# Designing a nanobody against a DUF2087 domain

A surface that mixes charged and greasy side chains poses an awkward chemical problem. A binder has to cover the nonpolar patches while leaving neighbouring charges access to water or to a suitable partner. Here that surface belongs to a DUF2087 domain-containing protein from Schistocephalus solidus, and the binder is a nanobody. All structures and binding effects described below come from computation, and none has been measured.

Target sequence: MPWVARAALKSRRQHAGKSVVDFQRHLRVLAWQAYPNESLTELEVRILEKFVDGISRPEIRRQFLRDFPSSRKVALDIARREEAIYTACPLVQVSFPSSFGCH

Starting nanobody: DVQLQASGGGSVQAGGSLRLSCVASQNIDSFEIMGWYRQVPGSQRERVALIHDDKTNYAGSVEGRFTISRDNAKNSIYLQMNNLKPEDSAVYYCRALDDGDYWGQGTQVTVSS

Predicted structure:
Amino acid sequence: MPWVARAALKSRRQHAGKSVVDFQRHLRVLAWQAYPNESLTELEVRILEKFVDGISRPEIRRQFLRDFPSSRKVALDIARREEAIYTACPLVQVSFPSSFGCH
Amino acid sequence: DVQLQASGGGSVQAGGSLRLSCVASQNIDSFEIMGWYRQVPGSQRERVALIHDDKTNYAGSVEGRFTISRDNAKNSIYLQMNNLKPEDSAVYYCRALDDGDYWGQGTQVTVSS
């Protein structure tokens, strides 16, 4: 078993500036490398659990922990919608009170 | 400062049962989510069971065998583990979430075949 990929998967979290799509894609690559003899079904479970644990936004993670997604695809769809809502708020580092729906 | 104390681990034969307890230092009503995770050395921690209000969710590998419960009067959550299998052997950690994210020390469960 490729121990380097297992260590990388264990520590992998969504980095600042990375989309949830890119994050999950990287998790899939690491999972396949870490567990090359597991079935696709087993890998999908690992990817889903790590995606939930490693997602950067706490509010999205809490949503998942309250109502755990049935699949990796469902989790990604939810995370993409939530990410789109948050990216509708400008990433301006200011004290200006001009945002709506940002939190 | 939240303290979570997990206990009830031990050694048991396959097919056996154990009950884990987690006692919190503060009123557990204040936590949105509480639950149990487990970890085998060298692997990531994995979700076992979570409880939020009266709703629960379980990892597929334990559903039907494990039951999470809450006792507000004893400031505790529990994990009843039935029909234990060798693959259930791990350190079990309790977790509590409010604005913060808190973990207990863990309790070892060992299931012999």
């Amino acid at each position: 078993m490729p121990w380097v990929a297992r260590a990388a998967l264990k520590s992998r979290r969504q980095h600042a500036g990375k989309s949830v799509v890119d994050f999950q894609r990287h998790l899939r690559v690491l999972a396949w490398q870490a567990y090359p003899n597991e079935s696709l079904t087993e890998l999908e479970v690992r990817i889903l659990e790590k995606f939930v644990d490693g997602i950067s936004r706490p509010e999205i993670r809490r949503q998942f922990l309250r109502d755990f997604p049935s699949s990796r695809k469902v989790a990604l769809d939810i995370a993409r919608r939530e990410e789109a809502i948050y990216t509708a708020c400008p990433l301006v580092q200011v004290s200006f009170p001009s945002s709506f729906g940002c939190h | 400062d939240v303290q979570l104390q997990a206990s009830g681990g031990g050694s048991v034969q396959a097919g056996g049962s154990l009950r884990l307890s987690c006692v919190a230092s503060q009123n557990i009503d204040s936590f949105e989510i509480m639950g149990w995770y487990r970890q085998v050395p060298g692997s990531q921690r994995e979700r076992v069971a979570l409880i939020h209000d009266d709703k629960t969710n379980y990892a597929g590998s334990v559903e039907g065998r494990f039951t999470i419960s809450r006792d507000n009067a004893k400031n505790s959550i529990y994990l009843q583990m039935n029909n234990l299998k060798p693959e259930d052997s791990a350190v079990y950690y309790c977790r509590a979430l409010d604005d913060g994210d808190y973990w207990g020390q863990g309790t070892q469960v060992t299931v012999s075949s």

Numbering runs sequentially along each chain and follows no antibody scheme. On the target, R61, R62, L65 and R66 lie in a helix that gives way to a loop bearing D67 and F68. The starting nanobody meets this stretch with its three CDR loops, while its framework residue R47 reaches target E49 and F68, and its Q44 rests against target K50.

Each round makes one or more changes to the parent sequence, meaning the best design so far, and is judged against it. All changes are in the binder.

## CDR1 and the face of the helix

Round 1 combines I33W+D99W. In the parent sequence, I33 of CDR1 rests against target L65 and R66, while D99 of CDR3 has no lasting contact. The modelled interface deteriorates sharply, and the variant cannot be placed on the target with confidence. Tryptophan may be too bulky for the space isoleucine fills, although either change could be responsible.

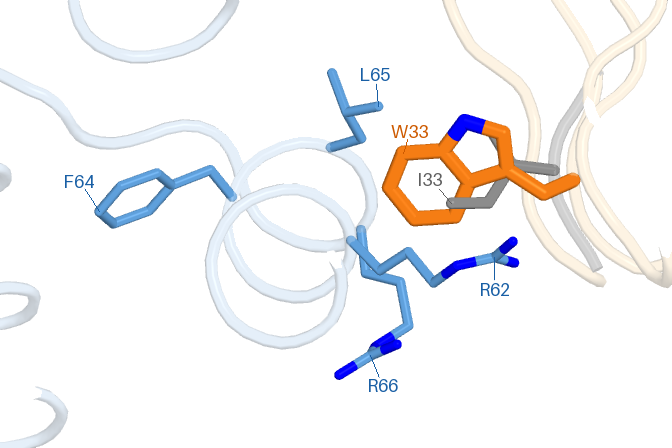
I33W laid onto the parent pose near target R62, L65 and R66, with the old side chain gray, the new one orange and target residues blue. Dashes in these pictures mark polar contacts in a single prediction; the discussion ignores those that don't recur across predictions.

Round 2 tries I33R+R95Y+D99N+G100F. Besides I33, it involves three CDR3 residues: R95, which lies close to the like charge of target R61, and D99 and G100, which have no steady partners. The result is a large deterioration, with no reliable pose. An arginine at 33 would bring positive charge up against target R66, a plausible cost, but the four changes cannot be judged separately.

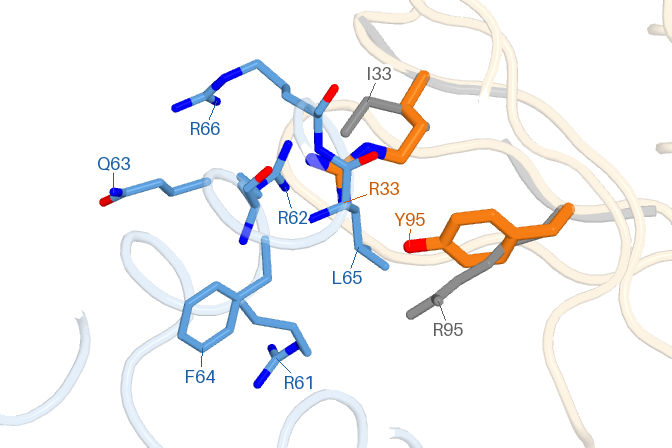
I33R+R95Y laid onto the parent pose beside target R61, R62, L65 and R66.

Round 3, I33F+D99S, again replaces the isoleucine against target L65 and R66 and the unpartnered aspartate. The modelled interface deteriorates, though less severely than in the previous rounds, and the pose is uncertain. A flat ring may fit here less well than a compact branched chain, but D99S could also contribute.

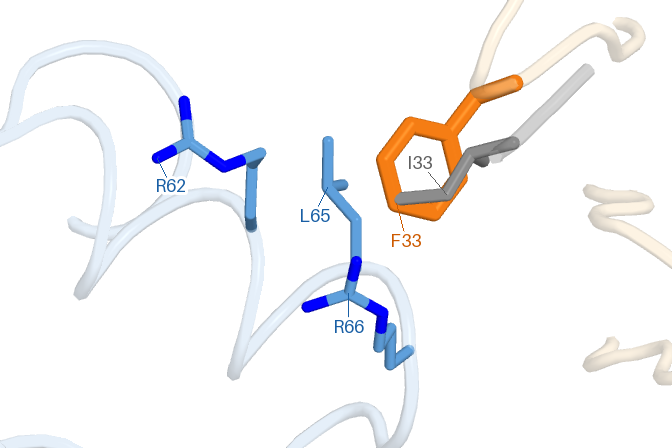
I33F with target R62, L65 and R66.

## CDR2 and the end of the helix

Round 4 makes the single change N57D. Binder N57, in CDR2, hydrogen bonds to the backbone of target L65 and lies against F68. The modelled interface deteriorates badly and no dependable pose remains. Aspartate has nearly the shape of asparagine, so chemistry is the likely cause. The amide can donate a hydrogen bond to a backbone carbonyl, whereas a carboxylate cannot, and its charge is costly to bury beside an aromatic ring.

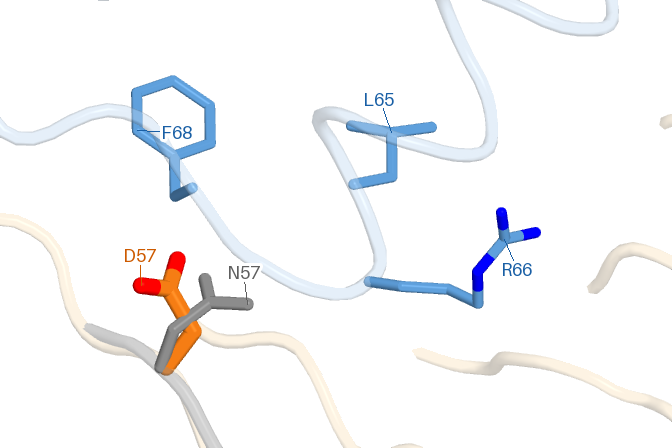
N57D laid onto the parent pose near target L65, R66 and F68.

Round 5 brings L50F+N57I+D98E+G100Q. In CDR2, L50 touches target L65 and N57 bonds to its backbone; in CDR3, D98 only grazes target R62 and G100 is free. A steep deterioration follows, leaving the binder's position unresolved. Isoleucine cannot supply the side-chain hydrogen bond, and phenylalanine may crowd L65, but neither effect is isolated.

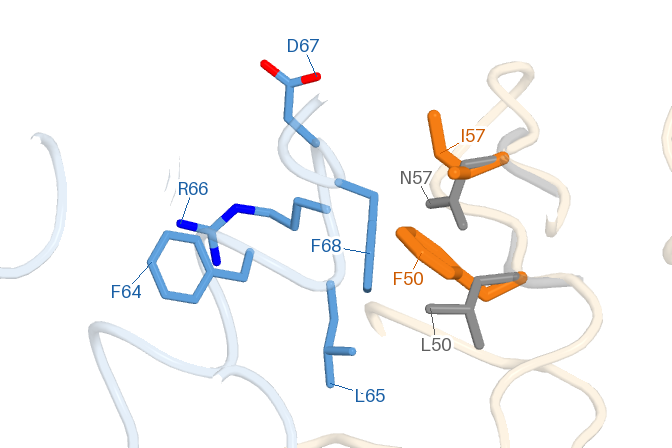
N57I+L50F laid onto the parent pose along target F64 to F68.

In round 6, E32G+L50I+N57T+D98N revisits L50, N57 and D98 and also replaces E32, the CDR1 glutamate that forms salt bridges with target R62 and R66. The modelled interface is much poorer, with no trustworthy placement. Glycine gives up the charge pairing and threonine may be too short to reach the target backbone, so several explanations compete.

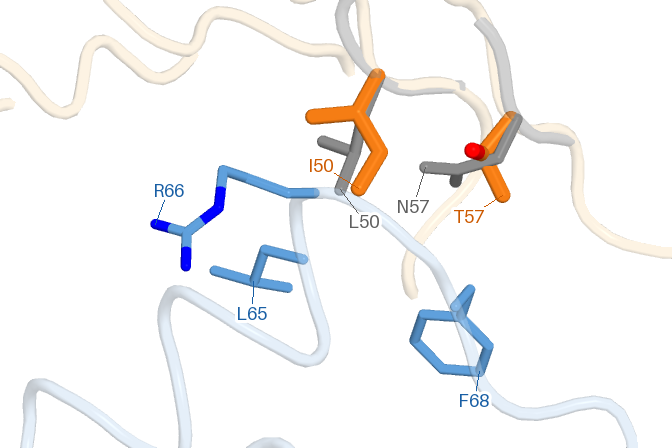
N57T+L50I laid onto the parent pose near target L65, R66 and F68.

Round 7 is L50Q+N57Y+L97F+D99S. Binder L50, N57 and the CDR3 residue L97 all meet target L65, while D99 stays clear. Again the modelled interface deteriorates greatly and the pose is in doubt. One polar and two aromatic replacements around the same leucine may spoil its close-fitting surroundings.

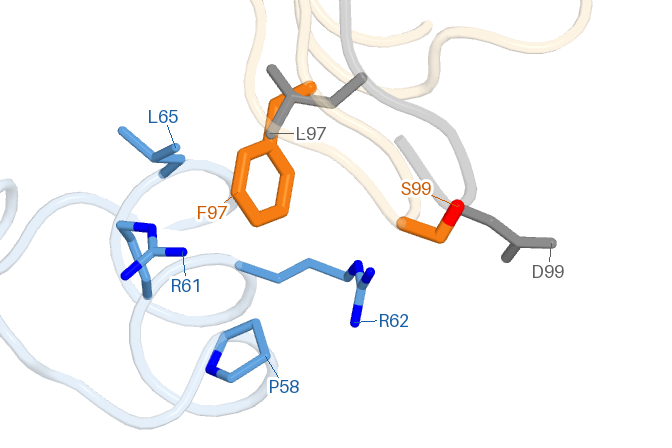
L97F+D99S with target P58, R61, R62 and L65.

Round 8 pairs E32Q+N57M, altering the glutamate bridged to target R62 and R66 and the asparagine bonded to the L65 backbone. The deterioration is severe, and no convincing complex emerges. Glutamine keeps the shape of glutamate without its charge, and methionine has no hydrogen-bond donor in its side chain. Either loss might suffice. The starting design is still the parent sequence.

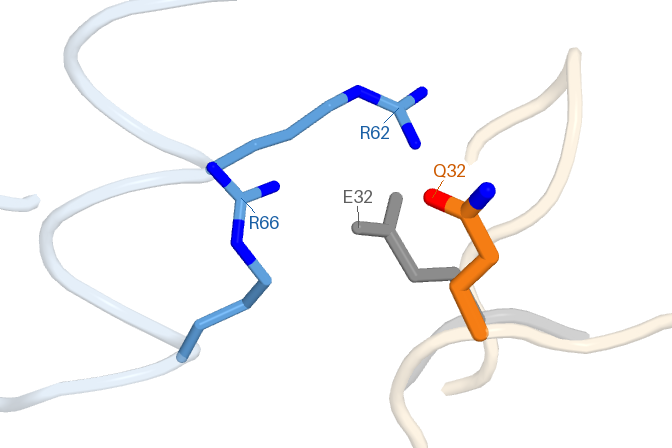
E32Q laid onto the parent pose beside target R62 and R66.

## CDR3 and its neighbours near target R61

Round 9 tests R95F alone, replacing the arginine that sits near target R61. The modelled interface improves, and this variant becomes the parent sequence. F95 now lies against target L65, and binder D101 gains a salt bridge with R61. The change probably does two jobs, adding nonpolar contact and removing a repulsion so that R61 can pair with an acid. Round 2 also put an aromatic residue here, but its other changes may have masked any benefit.

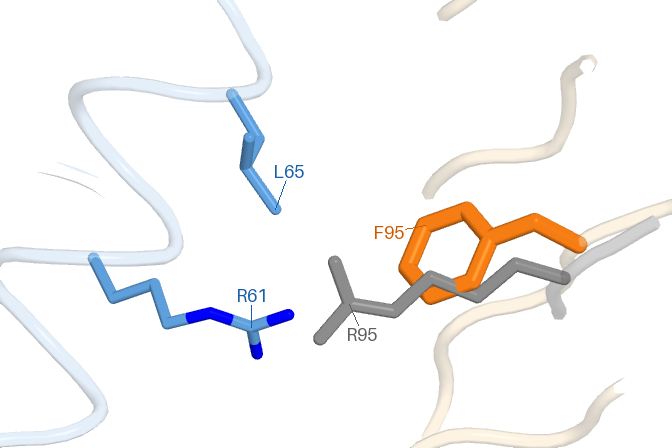
R95F with target R61 and L65.

Round 10, D99E, lengthens an acidic side chain that has no regular contact with the target. The modelled interface is essentially unchanged, and the parent sequence stays. E99 finds no steady partner either, which suggests that an acid near an arginine-rich surface adds little unless it is positioned to pair.

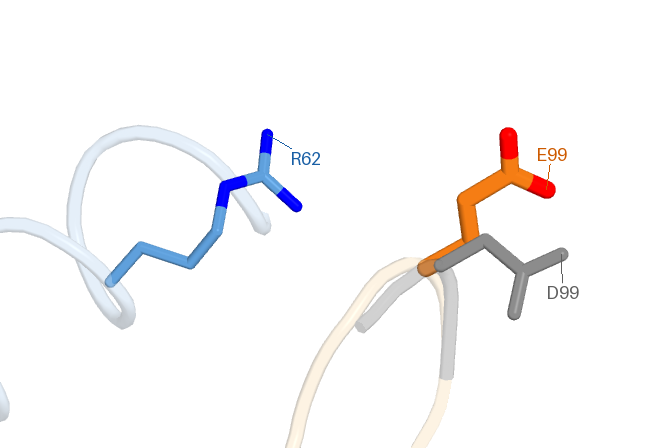
D99E near target R62.

Round 11 combines L50M+H52S+F95L+D99W. Binder L50 and F95 touch target L65, H52 of CDR2 leans on target R66, and D99 is unengaged. The modelled interface deteriorates heavily, with no credible pose. Smaller residues at 52 and 95 may leave gaps over the helix, though the other two changes cannot be excluded.

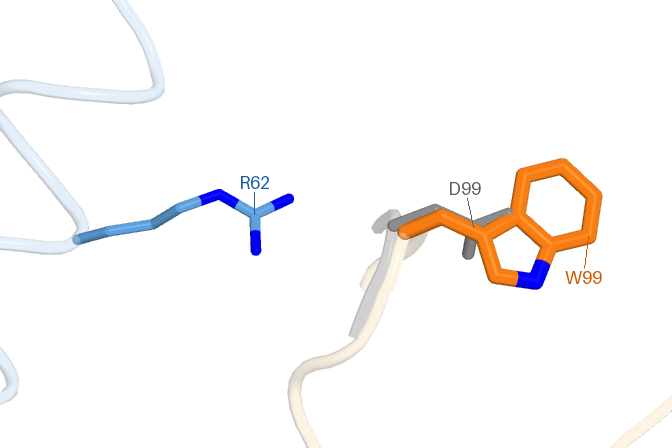
D99W laid onto the parent pose near target R62.

## The loops around target R62, L65 and R66

Round 12 applies E32R+I33F+N57E+D101E. E32 pairs with target R62 and R66, I33 and N57 meet L65, and D101 pairs with R61. There is a large deterioration, and the binder has no well-defined placement. Reversing the charge at 32 would turn attraction into repulsion, and glutamate at 57, like aspartate, lacks a donor. Both are reasonable suspects.

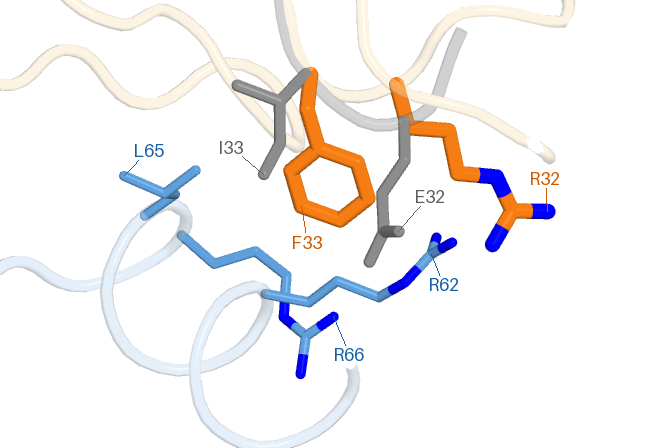
I33F+E32R laid onto the parent pose beside target R62, L65 and R66.

Round 13 makes only L50Y, at the leucine in contact with target L65. The modelled interface deteriorates drastically and the pose becomes unreliable. Tyrosine is larger, more rigid and tipped with a hydroxyl. Since phenylalanine, isoleucine, glutamine and methionine also appear here only in poorer combinations, the position may need leucine's particular shape as well as its nonpolar character.

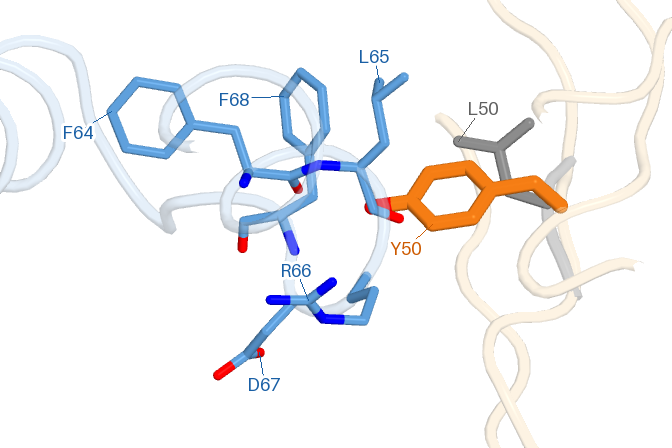
L50Y laid onto the parent pose along target F64 to F68.

Round 14 joins E32D+D54G, shortening the acid bridged to target R62 and R66 and removing a CDR2 side chain with no steady contact. This time the modelled interface improves, and both changes enter the parent sequence. D32 keeps the salt bridges and also nestles against R62, while G54 remains away from the target. A shorter acid may hold the arginines more snugly, but glycine could help by letting CDR2 relax, so the credit is shared.

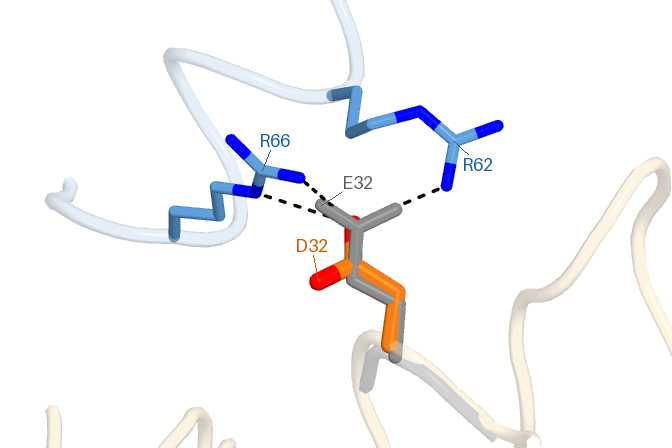
E32D with target R62 and R66.

Round 15 tries N57Q+L97V. N57 bonds to the target L65 backbone and touches F68, and in the present parent sequence L97 rests against target R62. The modelled interface deteriorates markedly, and the binder shifts. Q57 keeps the hydrogen bond but loses F68, while V97 still touches R62. Binder D32 and the D98 backbone both let go of R62. New hydrogen bonds link binder Q44 to target K10, and binder H52 and D98 to target R66, without making up the loss. The longer amide may keep its bond only by displacing the binder, although L97V could also drive the move.

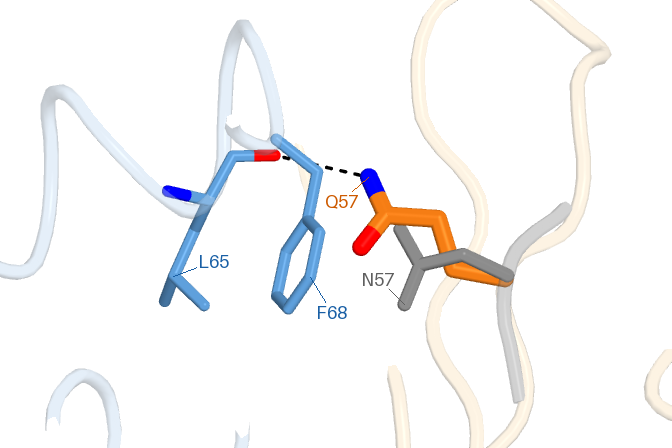
N57Q near target L65 and F68, with the old binder laid onto the new pose.

## CDR3, CDR1 and the target arginines

Round 16 introduces T56A+D98P+D99E+G100S. T56 of CDR2 and G100 have no steady contacts, the backbone of D98 hydrogen bonds to target R62, and D99 just brushes that arginine. The modelled interface improves, and all four changes are carried forward. P98 preserves the backbone bond and the L97 backbone gains one to R62, while E99 remains marginal and A56 and S100 stay clear. Proline may stiffen CDR3 in a shape that presents its carbonyls to the arginine, but no variant tests it alone.

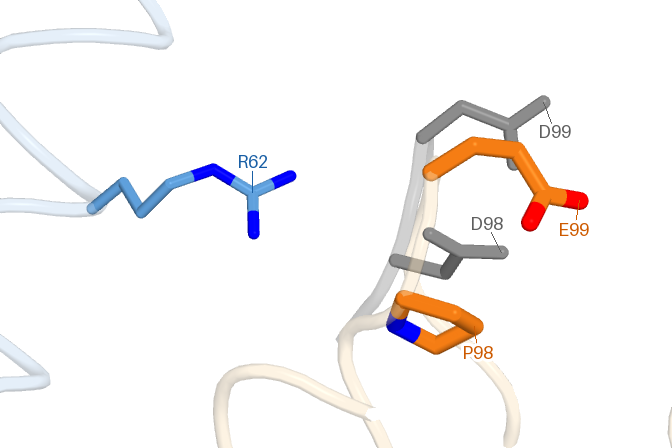
D98P+D99E beside target R62.

Round 17 is D101G, which removes the CDR3 acid paired with target R61. A major deterioration results, with no secure pose. The salt bridge is probably an important anchor, though glycine might also loosen the loop.

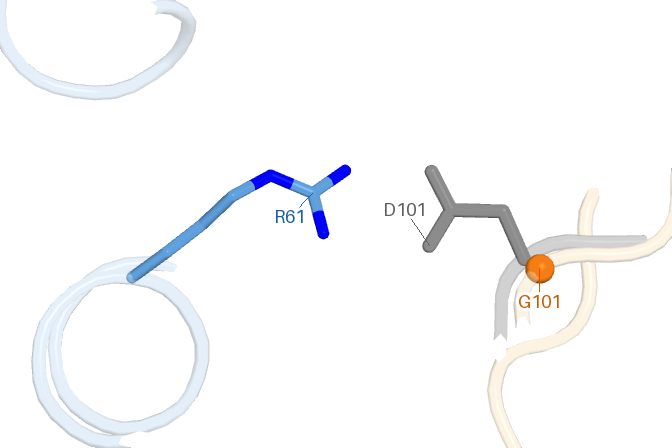
D101G laid onto the parent pose near target R61.

Round 18 tests I33W by itself, at the isoleucine against target L65 and R66. The modelled interface deteriorates strongly, and the binder cannot be confidently positioned. In this parent sequence tryptophan alone is enough to do the damage, supporting the inference that the position has little room for a large side chain.

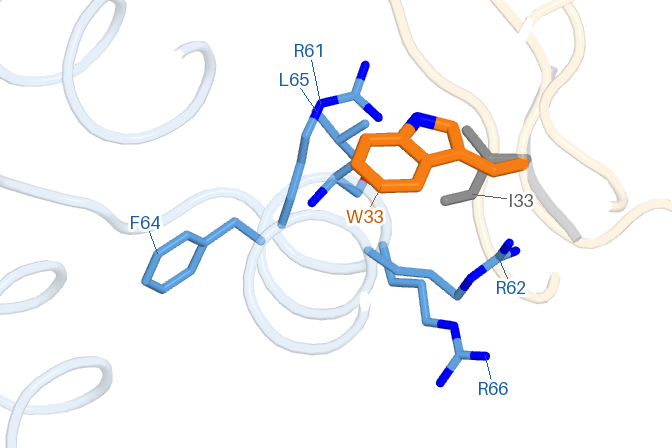
I33W laid onto the parent pose among target R61, R62, L65 and R66.

## What this target wants

The best design is the one from round 16, carrying E32D+D54G+T56A+R95F+D98P+D99E+G100S. Its modelled interface is greatly improved over the start and is predicted with confidence.

Final nanobody: DVQLQASGGGSVQAGGSLRLSCVASQNIDSFDIMGWYRQVPGSQRERVALIHDGKANYAGSVEGRFTISRDNAKNSIYLQMNNLKPEDSAVYYCFALPESDYWGQGTQVTVSS

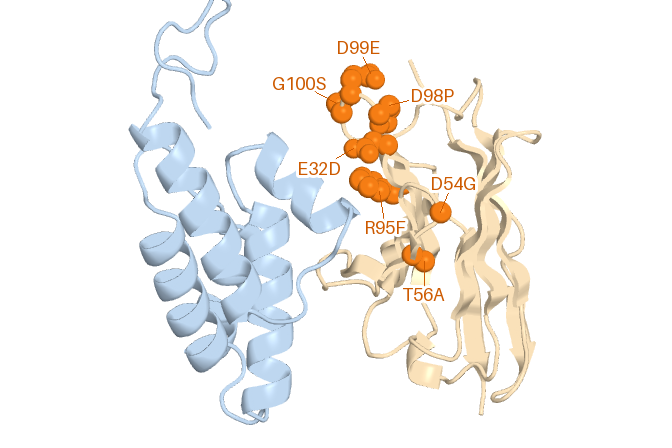
The whole final complex, with the target pale blue, the binder pale orange and side chains that differ from the start as orange spheres.

The predictions favor a fitted nonpolar patch over target L65, built from binder I33, L50 and F95. Next to it they favor asparagine at 57, which bonds to the L65 backbone while touching target F68. Binder H52 lies against target R66.

Around this centre, the predictions favor well-placed acids: binder D32 for target R62 and R66, and binder D101 for target R61. The CDR3 backbone at L97 and P98 also engages R62. Binder R47 and K55 pair with target E49 and D67 in the final model, although neither position is varied.

The things to avoid are bulky rings at binder positions 33 and 50, an acid at 57, positive charge facing the target arginines, and loss of the acid at 101 or, less certainly, at 32. Positions 54, 56, 99 and 100 make little direct contact and appear to leave more freedom.